# Reviewing an antibody interface on DNA distortion polypeptide 3

The antibody Fv covered a largely helical surface of DNA distortion polypeptide 3, from Gammaproteobacteria. The site combined a hydrophobic patch near the end of the target sequence with charged residues from an early helix and nearby loops.

Target: MKYLVKEFINEKYSKAVNILKDNLKEHYHVFYGVRLSEILFPTSEYGTDAFFKEFELINSVILPLVIFDFIDRKPIMVIGFEEVPGIDSLIDSGMEVVFLDGLSDLLLVEKLMPLFD

Starting design: VH: EVQLLESGGGVVQPGGSLRLSCAASGFTSGLRNMNWVRQAPGRGLEWVSAITGSGGSTYYADSVKGRFTISRDNSKNTLYLQMNSLRAEDTAVYYCAKKVLSLDPDGKVILSVYWGQGTLVTVSS VL: DIVMTQSPLSLPVTPGEPASISCRSSQSRDPNVELSLVDWYLQKPGQSPQLLIYLVSNRASGVPDRFSGSGSGTDFTLKISRVEAEDVGVYYCMQTLERPRTFGQGTRLEIK

Here is the predicted structure of the unmutated complex.
Amino acid sequence: MKYLVKEFINEKYSKAVNILKDNLKEHYHVFYGVRLSEILFPTSEYGTDAFFKEFELINSVILPLVIFDFIDRKPIMVIGFEEVPGIDSLIDSGMEVVFLDGLSDLLLVEKLMPLFD
Amino acid sequence: EVQLLESGGGVVQPGGSLRLSCAASGFTSGLRNMNWVRQAPGRGLEWVSAITGSGGSTYYADSVKGRFTISRDNSKNTLYLQMNSLRAEDTAVYYCAKKVLSLDPDGKVILSVYWGQGTLVTVSS
Amino acid sequence: DIVMTQSPLSLPVTPGEPASISCRSSQSRDPNVELSLVDWYLQKPGQSPQLLIYLVSNRASGVPDRFSGSGSGTDFTLKISRVEAEDVGVYYCMQTLERPRTFGQGTRLEIK
């Protein structure tokens, strides 16, 4: 059996990554396609039904753009052009979430201004 | 009273070198991306090079890559362009430019671009 | 590299009349992506360039409202509703979508 390389990122998001790289301060980095369970973890006790239910919820979600602060080595913001499942979990964790209509909006949103150089 | 002032232009023979400077004043201290843009006599504008606020990343047009080096000294608020192996087609007025995003009192994002007055580089024998 | 193509390259205008300048981008035509990071600059005789319009349609500070920008996809337009003598100069569009940043060839606006 052969494996094929798939087109992982569409043109809009690939351009968004480039625009963010051109404007972000150097210690901020943007990632695409991060699974929500990579950045969130359930607070319920491991091994309980609550834990596994919470984990399955966040493990089913793949995020669009995530900005990381490489000084603190933590995610600080999620950016997308459409709503993503799991937004309630992001808000509950205190994560900043920004939804935009188009690429030019990346440069016009007040929430992103503190991150730009 | 924000100001950008280019200097270091002059006449040089092909294959020669020049170093341009751009002194920034009136800006609050801070790390901002800076650009060089040139304009050959009677011609249009051409982007030449950019450098990030910290100086950690540099970018060049293909026409100058390998010959020009952009750098900055943030303690002096000064941008540099080292131009080596100069050619006749490098003859131009060289501008430094700075893009600034800010907020007005209503919270609306405003984009401003500041340009220096330019410094003339002439490459001729 | 993204090529920006302006028309016309020369634009003689009677004072008080409207003017329109076109700029076309060679960027991608994916129908699910509208790629419109385009700025407009004016270079008056003997001066450095100055920003008129950023991100297609936003007027820069101090720019009169007779200047307007529009466009989508690959086609962009700068309009001057009533040309004044002070509007003489060369107008450039510039894409800021990707590196290298690229300008159109310029449109020389003159009073006839």
């Amino acid at each position: 059996m052969k494996y094929l390389v798939k087109e992982f990122i569409n043109e809009k998001y690939s351009k968004a990554v480039n625009i963010l790289k051109d404007n972000l301060k150097e210690h901020y980095h943007v990632f695409y396609g991060v699974r929500l369970s990579e950045i969130l973890f359930p607070t319920s006790e491991y091994g309980t039904d609550a834990f596994f239910k919470e984990f399955e919820l966040i493990n089913s979600v793949i995020l669009p753009l995530v900005i990381f602060d490489f000084i603190d080595r933590k995610p600080i913001m999620v950016i997308g052009f459409e709503e993503v499942p799991g937004i309630d979990s992001l808000i509950d964790s205190g994560m900043e979430v920004v939804f935009l209509d188009g690429l030019s909006d990346l440069l016009l949103v007040e929430k992103l201004m503190p991150l730009f150089d | 009273e924000v100001q950008l002032l280019e200097s270091g232009g002059g006449v040089v023979q092909p294959g020669g070198s020049l170093r341009l400077s751009c002194a920034a004043s009136g800006f609050t201290s801070g790390l901002r991306n800076m650009n060089w843009v040139r304009q050959a006599p009677g011609r249009g504008l051409e982007w030449v090079s950019a450098i990030t606020g910290s100086g950690g990343s540099t970018y060049y047009a293909d026409s100058v890559k390998g010959r020009f080096t952009i750098s900055r000294d943030n303690s002096k608020n000064t941008l540099y362009l080292q131009m080596n192996s100069l050619r006749a087609e490098d003859t131009a007025v060289y501008y430094c430019a700075k893009k600034v995003l800010s907020l007005d009192p209503d919270g609306k994002v405003i984009l401003s671009v500041y340009w220096g007055q330019g410094t003339l580089v002439t490459v001729s024998s | 590299d993204i090529v920006m193509t302006q028309s016309p390259l020369s634009l003689p205008v009677t004072p008080g009349e409207p003017a329109s300048i076109s700029c076309r981008s060679s960027q991608s035509r994916d129908p699910n992506v509208e790629l419109s990071l385009v700025d407009w600059y004016l270079q008056k005789p003997g001066q450095s360039p100055q920003l008129l319009i950023y991100l297609v349609s936003n007027r820069a500070s101090g720019v009169p409202d007779r200047f307007s920008g529009s466009g989508s996809g690959t086609d962009f337009t700068l309009k001057i509703s009533r040309v004044e003598a002070e509007d003489v100069g060369v107008y450039y569009c510039m894409q800021t979508l990707e590196r290298p940043r690229t300008f159109g060839q310029g449109t020389r606006l003159e009073i006839k």

All structures and outcomes here are computed predictions, untested by experiment. Numbering is sequential along each chain.

At the start, heavy CDR-H3 lay on target Leu108, Glu110, Met113 and Phe116, while the other heavy loops reached Asp22, Glu26 and Asp117. The light chain covered target Glu11, Lys12, Lys15, Ile19, Ser104, Leu107 and Leu108, and formed salt bridges with Lys15 and Asp22. Each round applied swaps to the incumbent, the best design so far, and only improvements were carried forward.

## 1. Heavy N33K

Heavy Asn33, in CDR-H1, hydrogen-bonded to the backbone of target Asp22. Predicted binding by the N33K variant surpassed that of the starting design, and it became the incumbent.

Lysine kept that bond, added a salt bridge to Asp22, and met target Asp117 through packing and a backbone hydrogen bond. A long, positive side chain probably suited this acidic neighborhood.

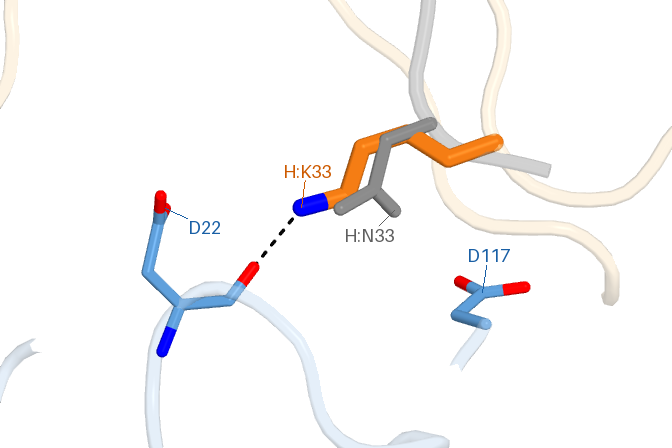
Heavy N33K beside target Asp22 and Asp117, with the old side chain gray, the new one orange and target residues blue. Here and below, any dashes link polar atoms that lie close in one sampled model; some don't hold up in repeat predictions, and the text doesn't count them.

## 2. Light T96S

Light Thr96, in CDR-L3, had no consistent contact with the target. There was reason to expect that T96S made binding neither stronger nor weaker, so the incumbent stood.

Serine also stayed clear of the target. Removing a methyl group away from the interface apparently mattered little.

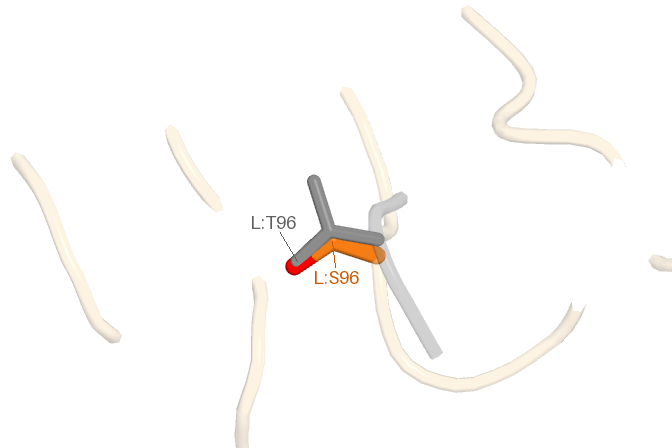
Light T96S, with no target residue close enough to draw.

## 3. Heavy G53N + light D30K

Heavy Gly53, in CDR-H2, made a backbone hydrogen bond to target Asp117. Light Asp30, in CDR-L1, made one to target Glu11, despite their like charges. In the double variant, predicted recognition of the target was far poorer, and the pair was dropped.

The antibody could not be placed reliably. Lysine should complement Glu11, so crowding or backbone strain from replacing the glycine was a plausible cause, but neither swap was tested alone.

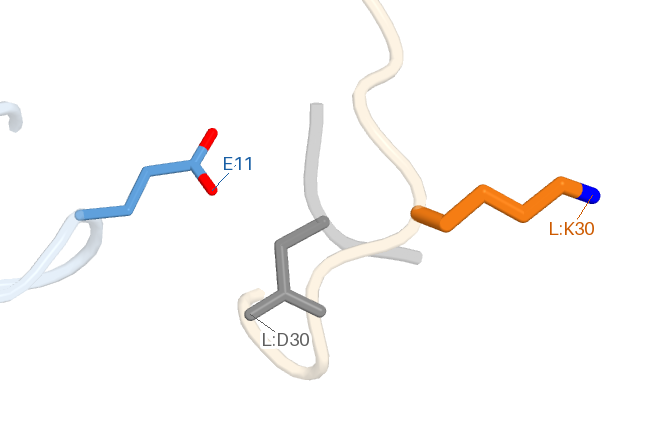
Light D30K beside target Glu11.

## 4. Heavy G56H

Heavy Gly56, in CDR-H2, only grazed target Glu26. The G56H variant was predicted to bind about as strongly as the incumbent and was not kept.

Histidine was just as marginal a neighbor to Glu26. There seemed to be room for the ring, but little for it to engage.

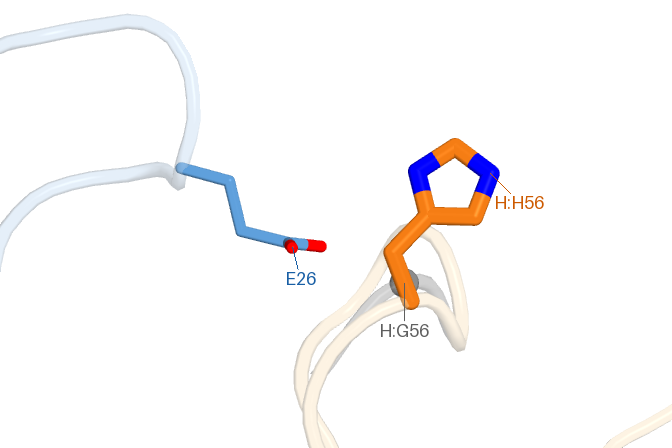
Heavy G56H near target Glu26.

## 5. Light V33F

Light Val33, in CDR-L1, rested against target Glu11. Modelled binding by the V33F variant resembled that of the incumbent, which stayed.

Phenylalanine reached target Lys15 and Leu103 as well as Glu11, while light Leu35 lost Lys15 and heavy Val109 lost target Glu110. The ring may have redistributed packing more than added to it.

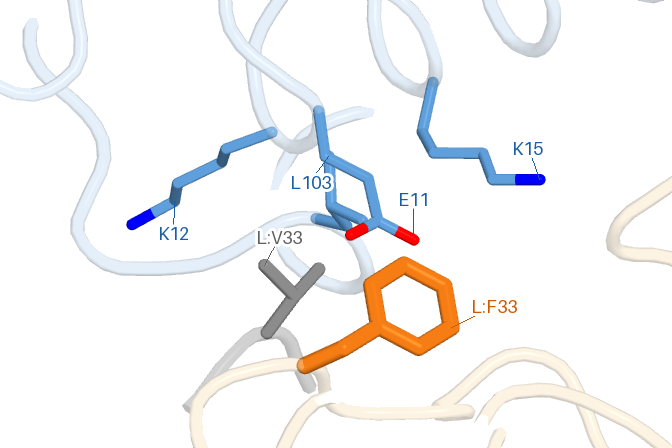
Light V33F among target Glu11, Lys12, Lys15 and Leu103.

## 6. Heavy K33D

Heavy Lys33 engaged target Asp22 and Asp117, with a salt bridge to the former. There was reason to expect that K33D made binding weaker, and lysine was retained.

No dependable binding arrangement emerged. A carboxylate between these acidic residues would probably be repelled, fitting the predicted order at this position: positive, then neutral, then negative.

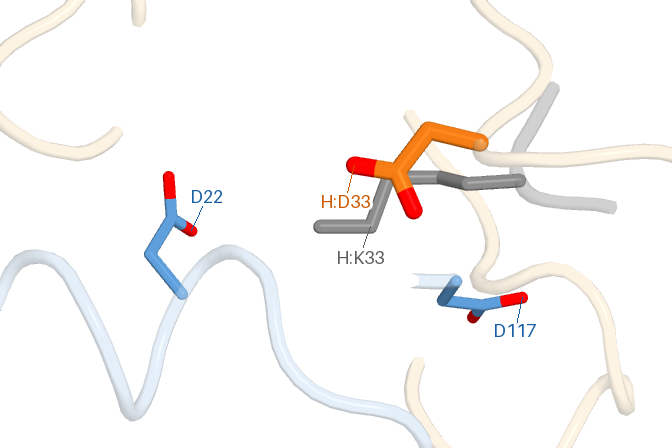
Heavy K33D, laid onto the earlier design's pose, beside target Asp22 and Asp117.

## 7. Heavy S57N + light E34Y

Heavy Ser57, in CDR-H2, hydrogen-bonded to target Glu26 through side-chain and backbone contacts. Light Glu34, in CDR-L1, skimmed target Leu103. In this variant, computed recognition was poorer, so both swaps were discarded.

Asn57 hardly reached Glu26, and Tyr34 made no more of Leu103 than glutamate had. The lost hydrogen bonds were the likelier explanation, though the pairing left that unproven.

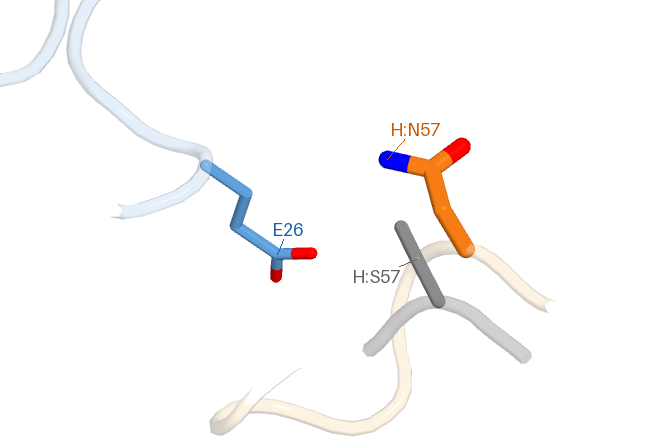
Heavy S57N beside target Glu26.

## 8. Heavy L101P + light L55V

Heavy Leu101, in CDR-H3, lay against target Met113 and Phe116. Light Leu55, in CDR-L2, covered target Ser104, Leu107 and Leu108. The variant probably bound more strongly, according to the prediction, and became the incumbent.

Pro101 kept only Met113, and Val55 kept the same partners as leucine. Heavy Lys33 lost its salt bridge, while heavy Arg32 moved away from the like-charged target Lys25. The contacts did not clearly explain the gain. Proline may have stiffened the loop, or valine may have fitted more closely, but neither could be credited alone.

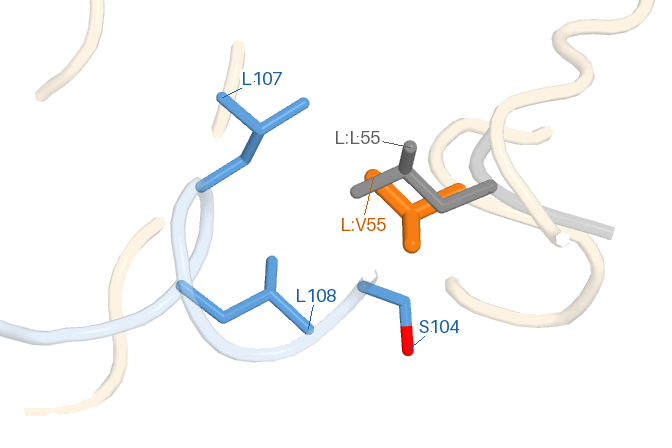
Light L55V against target Ser104, Leu107 and Leu108.

## 9. Light D30N

Light Asp30 sat near the similarly charged target Glu11. Predicted binding by the D30N variant was comparable to the incumbent's, and it was not adopted.

Asparagine hydrogen-bonded to Glu11 and packed against it, while light Leu35 lost target Lys15. The original repulsion may have cost little, perhaps because water screened it.

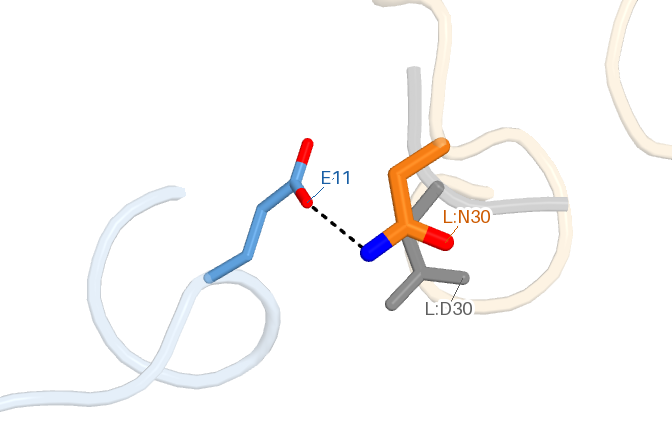
Light D30N beside target Glu11.

## 10. Heavy R32S + heavy S54T

Heavy Arg32, in CDR-H1, hydrogen-bonded to the backbone of target Phe116 and leaned on Asp117. Heavy Ser54, in CDR-H2, hydrogen-bonded to target Glu26. The two swaps together were expected to weaken binding and were set aside.

Thr54 preserved the bond to Glu26, but Ser32 lost Phe116 and scarcely met Asp117. This suggested that arginine's reach and charge mattered, although a cost from threonine could not be excluded.

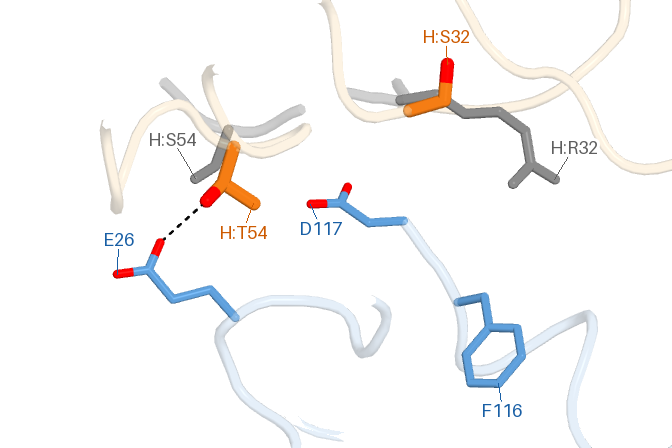
Heavy R32S + S54T near target Glu26, Phe116 and Asp117.

## 11. Light V55W + light E98Y

Light Val55 sat against target Ser104, Leu107 and Leu108. Light Glu98, in CDR-L3, no longer had a persistent target contact. Modelled recognition by this variant was much poorer, and the incumbent remained.

The complex had no trustworthy predicted arrangement. Tryptophan may have overfilled a space that accepted leucine and valine, but the tyrosine could also have contributed.

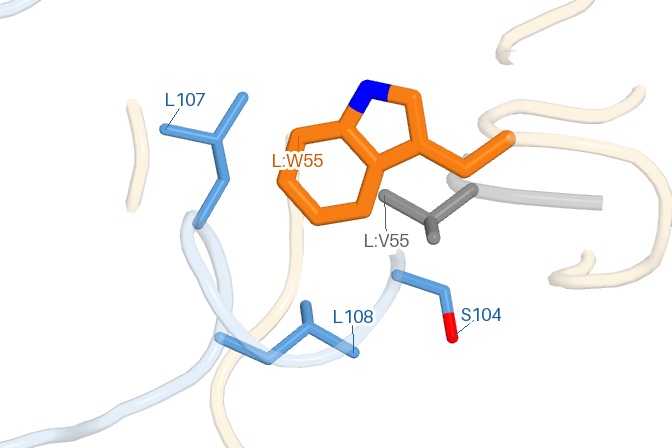
Light V55W beside target Ser104, Leu107 and Leu108.

## 12. Heavy L111W

Heavy Leu111, in CDR-H3, made no lasting contact with the target. The L111W variant was predicted to bind more strongly and took over as the incumbent.

Tryptophan packed against target Leu107 and Phe116 and hydrogen-bonded to the Leu107 backbone. Nearby, heavy Val109 gained packing on target Met113 and a backbone-to-backbone hydrogen bond with target Leu108. The indole probably bridged a gap that leucine could not, offering both a broad hydrophobic face and an NH donor.

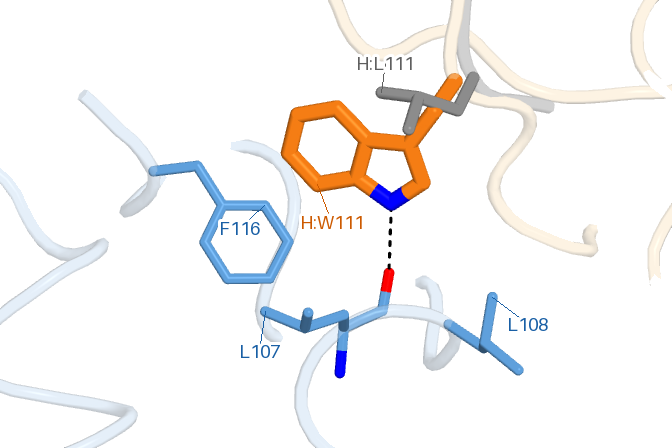
Heavy L111W among target Leu107, Leu108 and Phe116.

## 13. Light L35P

Light Leu35, in CDR-L1, had no regular target partner by this stage. Computed binding by the L35P variant resembled that of the incumbent, so leucine stayed.

Proline found no partner either. The loop apparently tolerated its restricted backbone without benefiting from it.

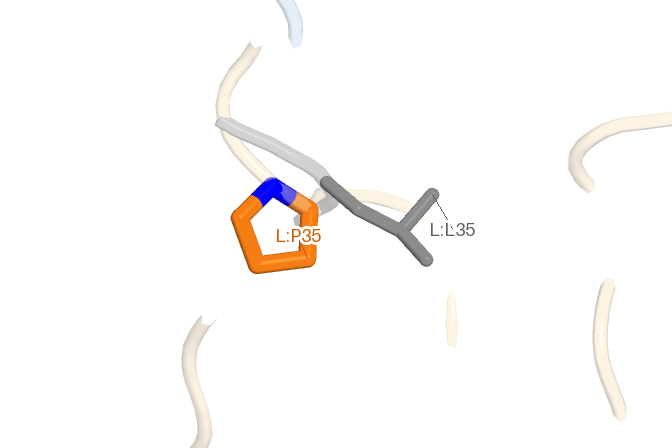
Light L35P, with no target residue near enough to show.

## 14. Light D30N + light L35P

Light Asp30 still faced the like charge of target Glu11, and light Leu35 remained out of contact. The combination was expected to make binding neither stronger nor weaker, and it was not carried forward.

Asn30 only brushed Glu11, without the hydrogen bond seen in round 9, and Pro35 stayed off the target. That bond was probably too fragile to contribute much.

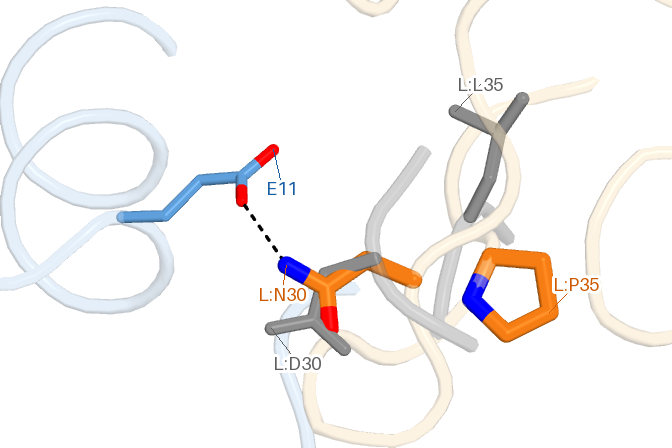
Light D30N + L35P near target Glu11.

## 15. Light V33D

Light Val33 lay against target Glu11. In the V33D variant, predicted recognition was essentially intact, and the incumbent held.

Aspartate had no stable target contact, and heavy Thr52 lost its packing on target Glu26. With valine, phenylalanine and aspartate faring alike, light position 33 appeared to contribute little.

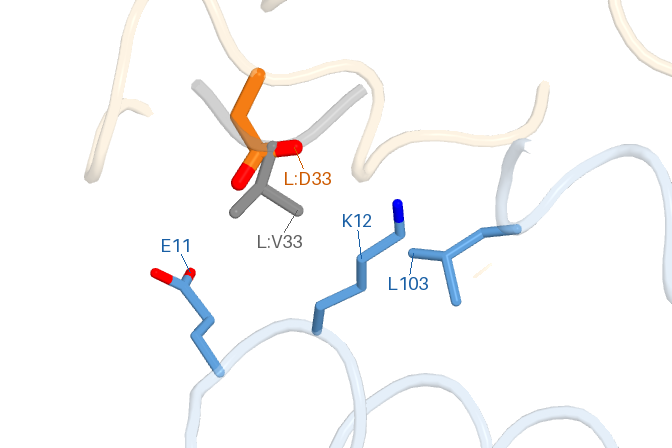
Light V33D near target Glu11, Lys12 and Leu103.

## 16. Heavy V109S + light R29K

Heavy Val109, in CDR-H3, packed against target Leu108, Val109 and Met113 and shared a backbone hydrogen bond with Leu108. Light Arg29, in CDR-L1, was at the fringe of target Glu11. The variant was predicted to bind less strongly and was dropped.

Ser109 retained only Met113, and Lys29 was out of contact. CDR-H2 also lost hydrogen bonds to target Glu26 and Asp117, though heavy Ser54 gained a backbone bond to Glu26. Putting a small polar residue on the hydrophobic patch was the likelier cause, but the swaps were not separated.

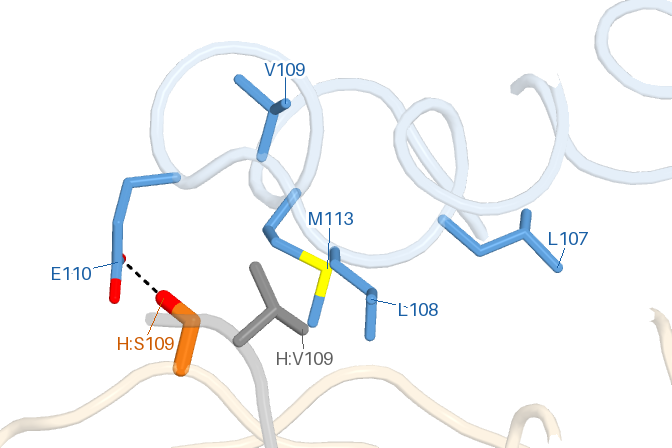
Heavy V109S beside target Leu107, Leu108, Val109, Glu110 and Met113.

## 17. Light D30N + light V33D

Light Asp30 lay close to target Glu11, and light Val33 packed against it. This variant probably bound about as strongly in the model, leaving the incumbent unchanged.

Asn30 lost contact, Asp33 took over the like-charge approach to Glu11, and light Leu35 gained packing on target Leu103. Moving the charge along the loop seemed to make little difference.

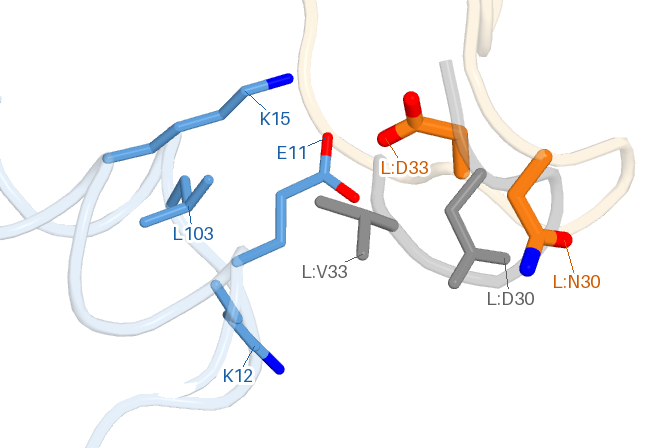
Light D30N + V33D near target Glu11, Lys12, Lys15 and Leu103.

## What the predictions favor

The best design came from round 12 and carried heavy N33K + L101P + L111W and light L55V. Its predicted binding was far better than that of the starting design, with moderate confidence in the modelled interface.

Final design: VH: EVQLLESGGGVVQPGGSLRLSCAASGFTSGLRKMNWVRQAPGRGLEWVSAITGSGGSTYYADSVKGRFTISRDNSKNTLYLQMNSLRAEDTAVYYCAKKVPSLDPDGKVIWSVYWGQGTLVTVSS VL: DIVMTQSPLSLPVTPGEPASISCRSSQSRDPNVELSLVDWYLQKPGQSPQLLIYVVSNRASGVPDRFSGSGSGTDFTLKISRVEAEDVGVYYCMQTLERPRTFGQGTRLEIK

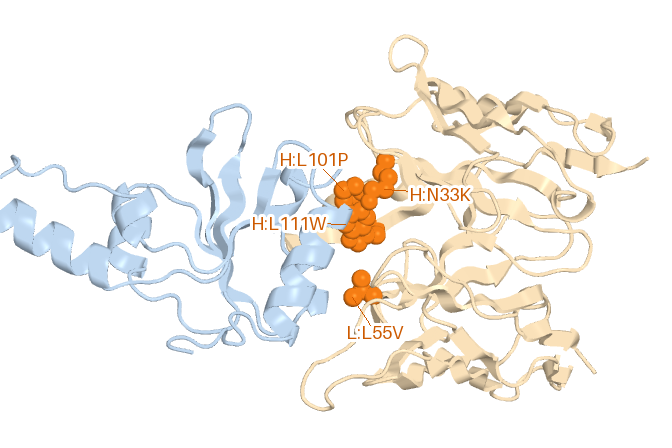
The whole final complex, with the target pale blue, the binder pale orange and side chains that differ from the start as orange spheres.

On the hydrophobic patch of target Leu107, Leu108, Met113 and Phe116, the predictions favored nonpolar side chains sized to the space. Heavy Trp111 had the clearest support, combining packing with a backbone hydrogen bond. Heavy Val109 and the compact pairing of heavy Pro101 with light Val55 had support only from paired swaps. Heavy Leu103 and light Leu37, Tyr54 and Leu97 extended the packing toward target Glu110 and Ile19, but were never varied.

Around target Asp22 and Asp117, the predictions favored long, positive side chains: heavy Lys33 and probably heavy Arg32, alongside the untested light Arg99 and Arg101 salt bridges to Asp22. Target Glu26 appeared to suit the small hydroxyl-bearing residues of CDR-H2, heavy Thr52, Ser54 and Ser57. Light positions 30, 33 and 35 tolerated several swaps without predicted gain.

The clearest thing to avoid was a negative charge at heavy 33. Paired swaps also argued, less directly, against replacing heavy Gly53 or Ser57, shortening heavy Arg32, making heavy 109 polar, or placing a large aromatic at light 55.